# Substitutions in a minibinder against a winged helix protein

A methionine on one helix of the target, a winged helix DNA-binding protein from Levilactobacillus brevis, sits amid aromatic side chains from a 93-residue, three-helix minibinder. All structures and outcomes here are computed rather than measured, and real binding may differ.

Target sequence: MNKKLDIQQLMEQHVVLAKIIRENNKIVTDQGTLTVVQFYLLSQINSKKTEFETSKFSKKMDQNQSSVSAIISRMVRRGYLTSELGNDDRRKHEFKLTDKGQQLYKVALNRVTMQMMDEYHLILKQLGINTD

Starting binder: MREEIERLKKELEEIREDVKKLEESDDDPEEDFVELFVAFKNVREIFTKLVKLKAQRPEDGDSEELEKLLEMAKALFRPMAGLYDKFVEKIEQ

Co-folded model of the target and the binder:
Amino acid sequence: MNKKLDIQQLMEQHVVLAKIIRENNKIVTDQGTLTVVQFYLLSQINSKKTEFETSKFSKKMDQNQSSVSAIISRMVRRGYLTSELGNDDRRKHEFKLTDKGQQLYKVALNRVTMQMMDEYHLILKQLGINTD
Amino acid sequence: MREEIERLKKELEEIREDVKKLEESDDDPEEDFVELFVAFKNVREIFTKLVKLKAQRPEDGDSEELEKLLEMAKALFRPMAGLYDKFVEKIEQ
């Protein structure tokens, strides 16, 4: 049987996904609000496993370098991280989370766990994908 | 259009590799969960972009490639759901 994707069905799925994306495009906590990109930035700077590199982050999040620089500057101004010029002749900046940034990250992580559970169930149902 | 399709294809292939790495990971479940969350978010957005391109009624070659990519994107949600359950269970321990 040829199971080509029906464009009407795809558009219906798109409408539902766009609504889910719009309703969950931010991580709202009582300690602050983050976009997904900002949340991932904090997680990567907080990681003990890898050294943070702006170019790898830009690629991963599909952001150009100027957008990433603006995001970092905003997070510094809001007091979530600090920026140090380490060996920046090689375009390597050292960033660290402040205590405020670590608290926000921890609360945001808990929030994301709940958001993802709700989202993935809705998406799998809408796409007709059985999980259990 | 062809350039956007190739860009989305590369992004989706990278996410598929990231998901495979997460299936094999025995590392910190909180960090693995964050990687899963970002992969999940990115597949959502790639899927919607692919639907928009398909709706523009592209030529047969591009249309066939878009269908393959849409199926690849849909196929990633099932293993990501399994990984979600796995990582949340580990975190709560």
């Amino acid at each position: 049987m040829n199971k080509k994707l029906d464009i009407q069905q795809l558009m219906e799925q798109h409408v539902v996904l766009a609504k889910i994306i719009r309703e969950n495009n931010k991580i709202v906590t009582d300690q602050g609000t983050l976009t997904v990109v900002q949340f991932y930035l904090l997680s990567q700077i907080n990681s003990k496993k890898t050294e943070f590199e702006t170019s790898k982050f830009s690629k991963k999040m599909d952001q150009n370098q100027s957008s990433v620089s603006a995001i970092i500057s905003r997070m510094v101004r809001r007091g979530y991280l600090t920026s140090e010029l380490g060996n920046d002749d090689r375009r390597k900046h050292e960033f660290k989370l402040t205590d405020k940034g670590q608290q926000l990250y921890k609360v945001a992580l808990n929030r994301v766990t709940m958001q993802m559970m709700d989202e993935y169930h809705l998406i799998l149902k809408q796409l007709g994908i059985n999980t259990d | 259009m062809r350039e956007e399709i190739e860009r989305l294809k590369k992004e989706l292939e990278e996410i598929r590799e990231d998901v495979k790495k997460l299936e094999e990971s025995d590392d910190d479940p909180e960090e693995d969960f964050v990687e899963l969350f970002v992969a999940f978010k990115n597949v959502r957005e790639i899927f919607t972009k692919l639907v928009k391109l398909k709706a523009q009624r592209p030529e047969d070659g591009d249309s066939e490639e878009l269908e393959k990519l849409l199926e690849m994107a849909k196929a990633l949600f099932r293993p990501m759901a399994g990984l979600y359950d796995k990582f949340v269970e580990k975190i709560e321990q």

That methionine is target Met116. Each step makes substitutions in the incumbent, the best binder so far, and is judged against it.

1. On binder helix 2, Glu30 touches target Leu109, while Glu35 hydrogen-bonds to target Tyr40 and Gln44 and pairs with Lys60. Is E30K/E35H likely to gain or lose affinity? It is predicted to lose affinity. Lys30 keeps the leucine contact, but His35 only grazes the tyrosine and glutamine. The lost hydrogen bonds and salt bridge are the likely cause, though the charge reversal at 30 may contribute.

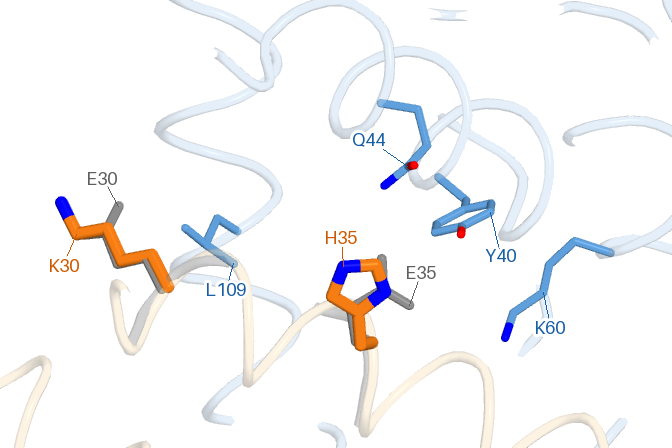
E30K/E35H near target Tyr40, Gln44, Lys60 and Leu109, with old side chains gray, new ones orange and target residues blue. Each close-up shows one of several predicted models, with close polar atoms joined by dashes; only those that persist from model to model count as bonds in the text.

2. Binder Phe40, on helix 2, lies against target Met116, Glu119, Tyr120 and Ile123. What does F40D do to complex formation? It is predicted to leave it unaffected, so the incumbent stays. Asp40 touches only target Tyr120, which binder Phe77 now also engages, perhaps compensating for the missing ring.

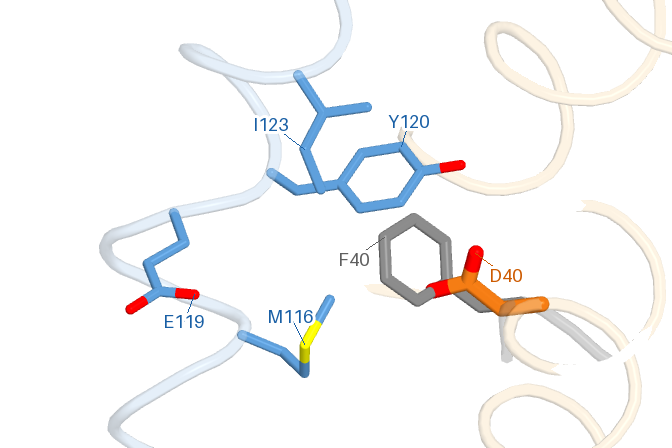
F40D beside target Met116, Glu119, Tyr120 and Ile123.

3. Binder Arg7, on helix 1, pairs with target Asp62, and binder Glu35 bonds to target Tyr40, Gln44 and Lys60. Should R7Q/E35D go into affinity maturation? No; it seems to undermine predicted binding. Gln7 has no lasting contact, and Asp35 scarcely reaches the target. Aspartate keeps the charge but is shorter, suggesting that reach matters at 35, although the arginine's salt bridge disappears too.

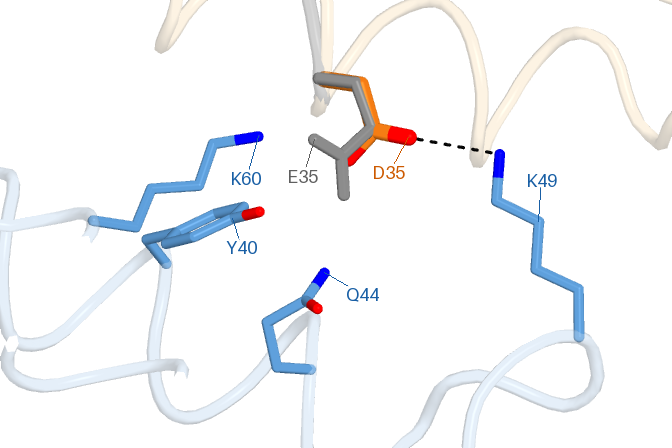
E35D with target Tyr40, Gln44, Lys49 and Lys60.

4. Binder Arg44, on helix 2, touches target Ile21 and Ile123 and forms a salt bridge with Glu119. Say we introduce R44M: gain, loss or no real change? A predicted gain, and this becomes the incumbent. Met44 gives up the salt bridge, keeps both isoleucines and adds target Ile20. A flexible, uncharged side chain probably suits this greasy patch better than a charged group that prefers water.

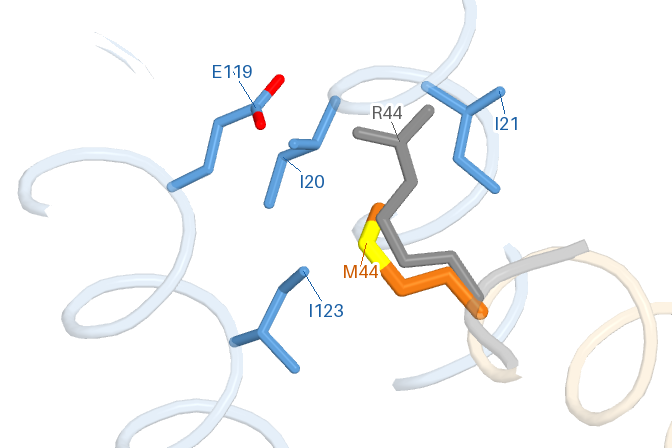
R44M among target Ile20, Ile21, Glu119 and Ile123.

5. Binder Val51, on helix 2, meets target Leu10, Met11 and His14; binder Tyr84, on helix 3, meets target Met116 and Met117. Does V51S/Y84F send binding up, down or flat? Flat, by prediction, and neither is kept. Ser51 still touches target Leu10 and His14, and Phe84 retains both methionines, so the tyrosine hydroxyl appears dispensable.

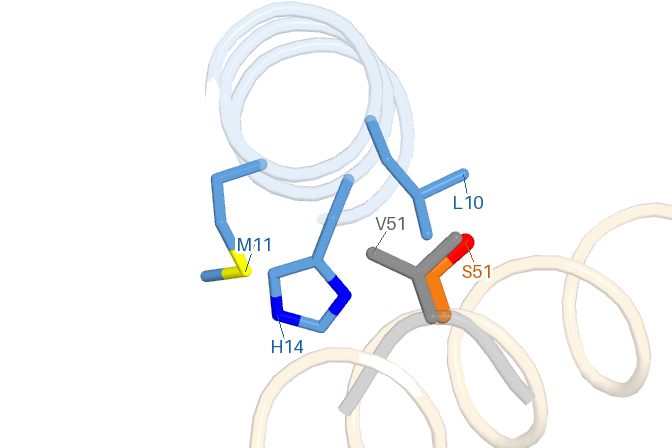
V51S facing target Leu10, Met11 and His14.

6. Binder Glu31, early in helix 2, hydrogen-bonds to target Ser47 and the Lys48 backbone, while binder Phe40 covers the patch around target Tyr120. Is E31Y/F40V better, worse or the same as the incumbent? The same in modelled binding, so it is set aside. Tyr31 rests on target Ser47 and Lys49 without those bonds, and Val40 retains target Met116 and Tyr120. Position 40 again tolerates a smaller residue.

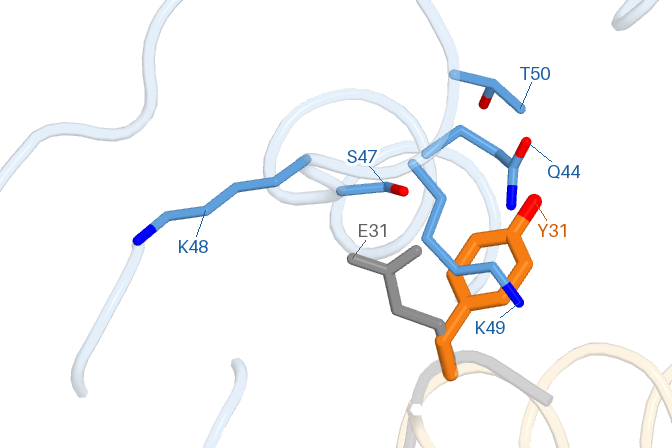
E31Y near target Ser47, Lys48 and Lys49.

7. On helix 2, binder Phe37 nestles among target Val36, Phe39, Val112 and Met116, and binder Lys52 touches target His14. Is F37D/K52L likely to gain or lose affinity? A loss is expected. Leu52 keeps the histidine contact, but Asp37 abandons the hydrophobic pocket and hydrogen-bonds to target Tyr40. Emptying that pocket is the likelier cause.

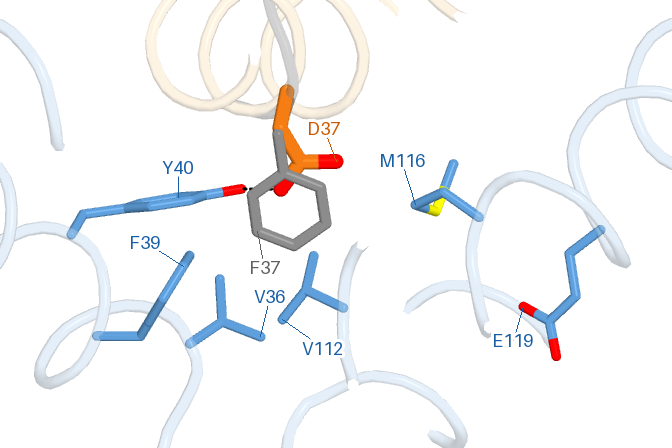
F37D with target Val36, Phe39, Tyr40, Val112 and Met116.

8. Binder Asp28, in a loop, brushes target Lys49, and binder Val38, on helix 2, sits against target Tyr40 and Met61. How does D28Y/V38W affect complex formation? No real effect is predicted, and the incumbent stands. Tyr28 finds no stable partner, while Trp38 adds target Val36. Binder Asp18 and Asp27 lose their salt bridges, which may offset the extra packing.

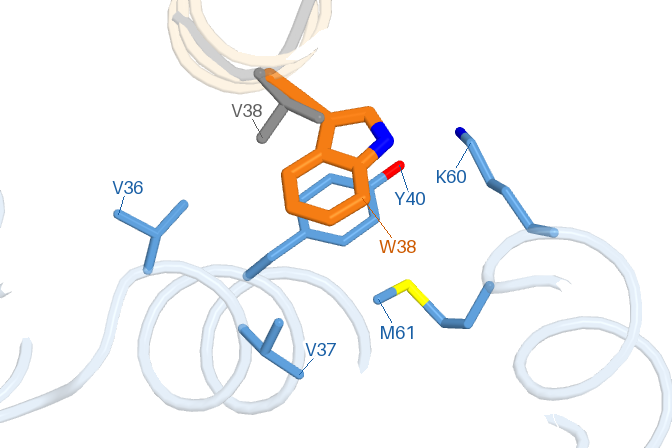
V38W beside target Val36, Tyr40 and Met61.

9. Binder loop residue Asp27 pairs with target Lys49, and binder Phe33, on helix 2, contacts target Leu109, Val112, Thr113 and Met116. Should D27Y/F33L go into affinity maturation? It is optional; predicted binding seems unaffected, and the pair is left out. Tyr27 still touches the lysine, and Leu33 keeps only the threonine. Added packing by binder Thr48 and Tyr84 may make up the difference.

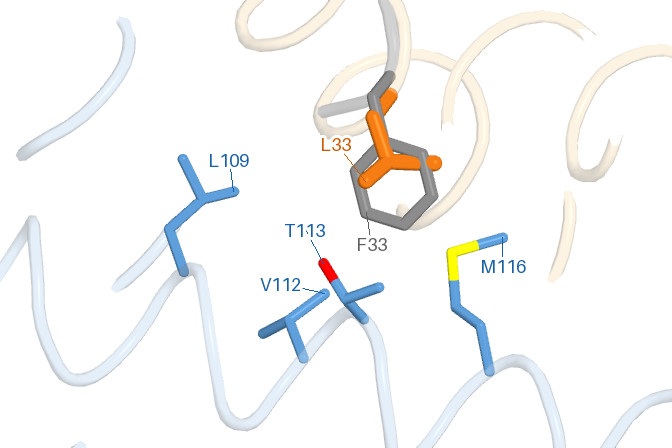
F33L facing target Leu109, Val112, Thr113 and Met116.

10. Binder Phe47, on helix 2, lies against target Leu17 and Leu127, and binder Tyr84 against target Met116 and Met117. Say we build F47S/Y84N: gain, loss or no real change? A computed loss. Ser47 hardly reaches target Leu17, and Asn84 trades the methionines for target Tyr120. Both substitutions strip a ring from a hydrophobic surface, so either could be responsible.

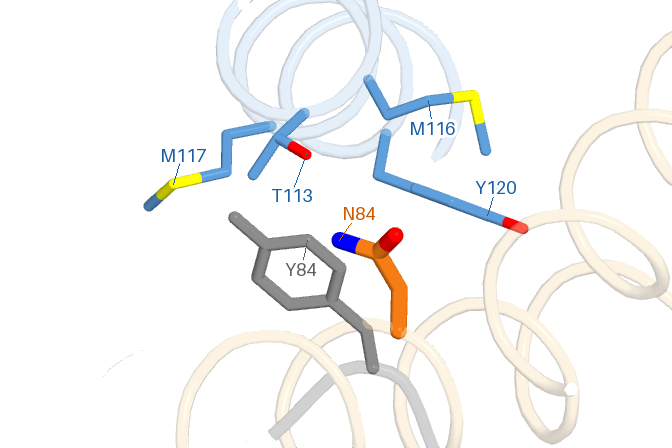
Y84N near target Thr113, Met116, Met117 and Tyr120.

11. Binder Phe33 spans the target helix from Leu109 to Met116, and binder Val38 touches target Tyr40 and Met61. With F33P/V38L, is binding up, down or flat? Down, in the prediction. Leu38 keeps the same partners, but Pro33 merely skims target Leu109. Since leucine is tolerated at 33, the trouble may be proline's further loss of packing or its tendency to distort helices.

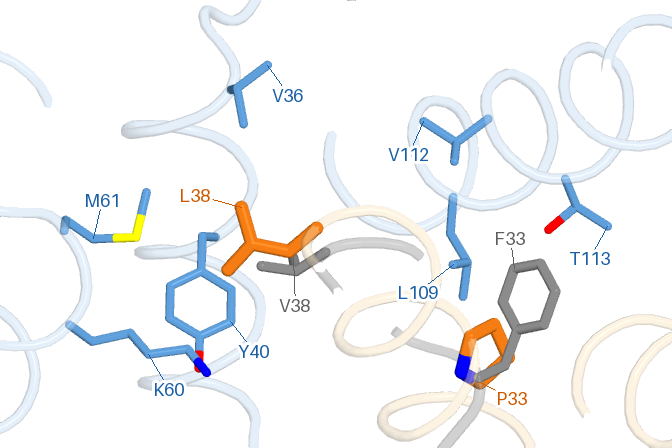
F33P/V38L with target Tyr40, Met61, Leu109, Val112 and Thr113.

12. Binder Phe37 occupies the pocket of target Val36, Phe39, Val112 and Met116, while binder Val38 meets target Tyr40 and Met61. Is F37W/V38I better, worse or the same as the incumbent? Better in predicted binding, and both substitutions carry forward. Trp37 keeps the pocket contacts and reaches target Ile27; Ile38 retains valine's partners. The larger ring plausibly fills the pocket more fully, though its effect cannot be separated from the isoleucine's.

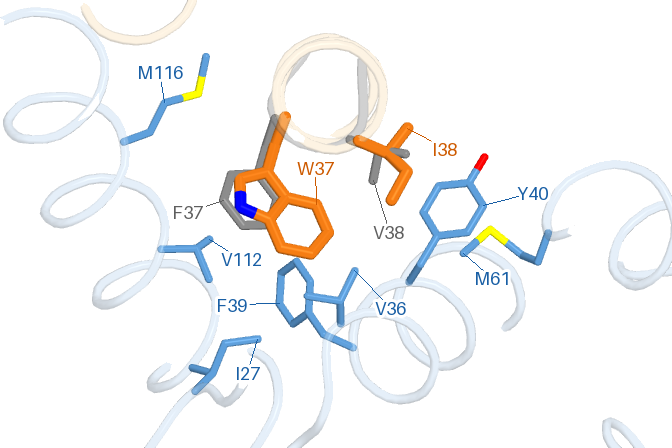
F37W/V38I among target Ile27, Val36, Phe39, Tyr40, Met61, Val112 and Met116.

13. Neither binder Glu11, on helix 1, nor Ala39, on helix 2, contacts the target consistently. Is E11K/A39N likely to gain or lose affinity? It is predicted to gain, and becomes the incumbent. Asn39 hydrogen-bonds to target Lys60, while Lys11 lightly brushes target Lys59, Lys60 and Asp62. Binder Arg7 regains its salt bridge to target Asp62, though binder Glu35 loses its own to target Lys60. The new hydrogen bond, a more compatible charge near the aspartate, or both may help.

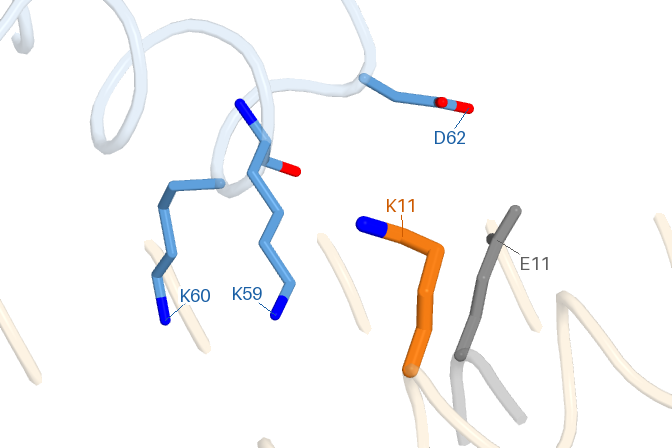
E11K near target Lys59, Lys60 and Asp62.

14. Binder Glu31 bonds to target Ser47 and the Lys48 backbone and touches Lys49. What does E31Q do to complex formation? It is expected to change little, and is not adopted. Gln31 keeps only the contact with target Lys49. As in step 6, the hydrogen bonds to this loop seem to contribute little, perhaps because water replaces them easily.

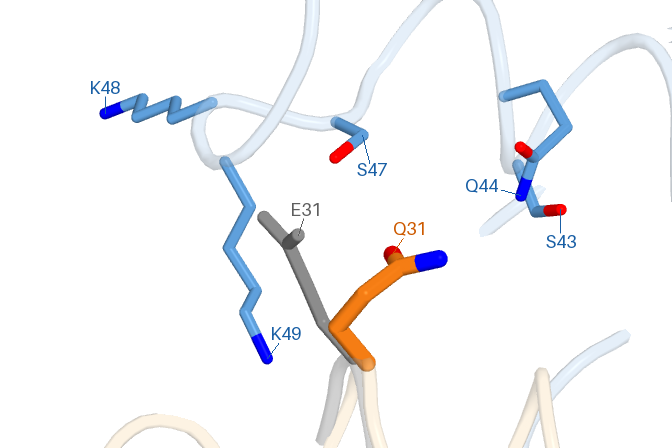
E31Q beside target Ser47, Lys48 and Lys49.

15. Binder Phe40 contacts target Met116, Glu119, Tyr120 and Ile123, and binder Leu70, on helix 3, contacts target Leu10. Should F40W/L70K go into affinity maturation? No; it is predicted to undermine binding severely. Trp40 retains only target Tyr120, Lys70 shifts to target Ile129, and binder Met44 loses target Ile21. Aspartate at 40 sheds the same contacts as tryptophan without penalty, so that loss alone is a poor explanation. Tryptophan may be too bulky, or lysine may disrupt hydrophobic packing around 70.

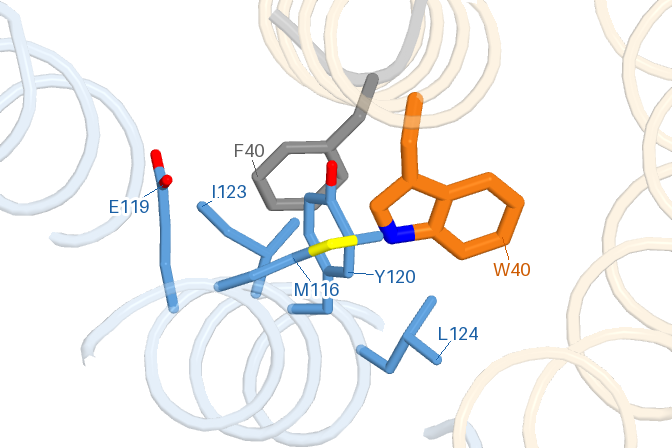
F40W with target Met116, Glu119, Tyr120, Ile123 and Leu124.

16. On binder helix 3, Leu70 touches target Leu10, while Met80 has no persistent target partner. Say we make L70F/M80G: gain, loss or no real change? A predicted loss. Phe70 keeps the leucine contact and Gly80 gains none, so contacts at these positions do not explain it. Glycine may destabilize the helix or leave a gap within the binder.

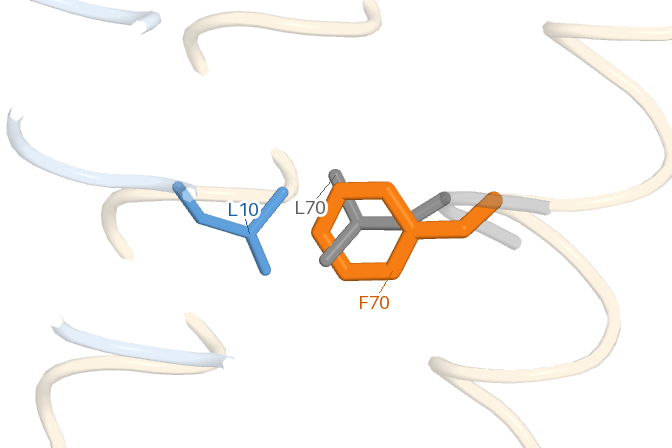
L70F next to target Leu10.

The best design overall carries E11K/F37W/V38I/A39N/R44M, from steps 4, 12 and 13. It is predicted to bind far better than the starting binder, with a confidently modelled interface.

Final binder: MREEIERLKKKLEEIREDVKKLEESDDDPEEDFVELWINFKNVMEIFTKLVKLKAQRPEDGDSEELEKLLEMAKALFRPMAGLYDKFVEKIEQ

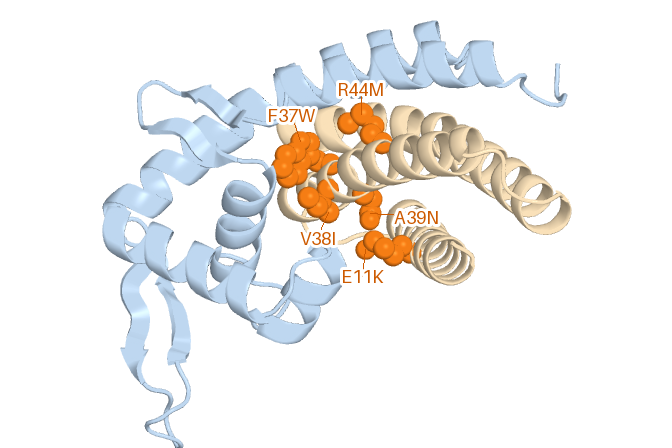
The final complex, with the target pale blue, the binder pale orange and side chains that differ from the start as orange spheres.

The predictions favor a binder whose helix 2 presents a largely hydrophobic face: a large aromatic at 37 for the pocket beside target Met116, a nonpolar residue such as isoleucine at 38, and methionine at 44 against target Ile21 and Ile123. They also favor keeping rings at binder positions 47 and 84. Among polar residues, they favor glutamate at 35, long enough to reach target Tyr40 and Gln44, and binder Asn39 together with Lys11 near target Lys60 and Asp62. Of these preferences, only Met44 is isolated by a single substitution.

Binder positions 27, 31 and 51 appear more forgiving, and 40 accepts smaller side chains. Judging from paired substitutions, the choices to avoid are aspartate at 37, histidine or aspartate at 35, small polar residues at 47 and 84, tryptophan at 40 combined with lysine at 70, and helix-weakening residues such as proline at 33 or glycine at 80.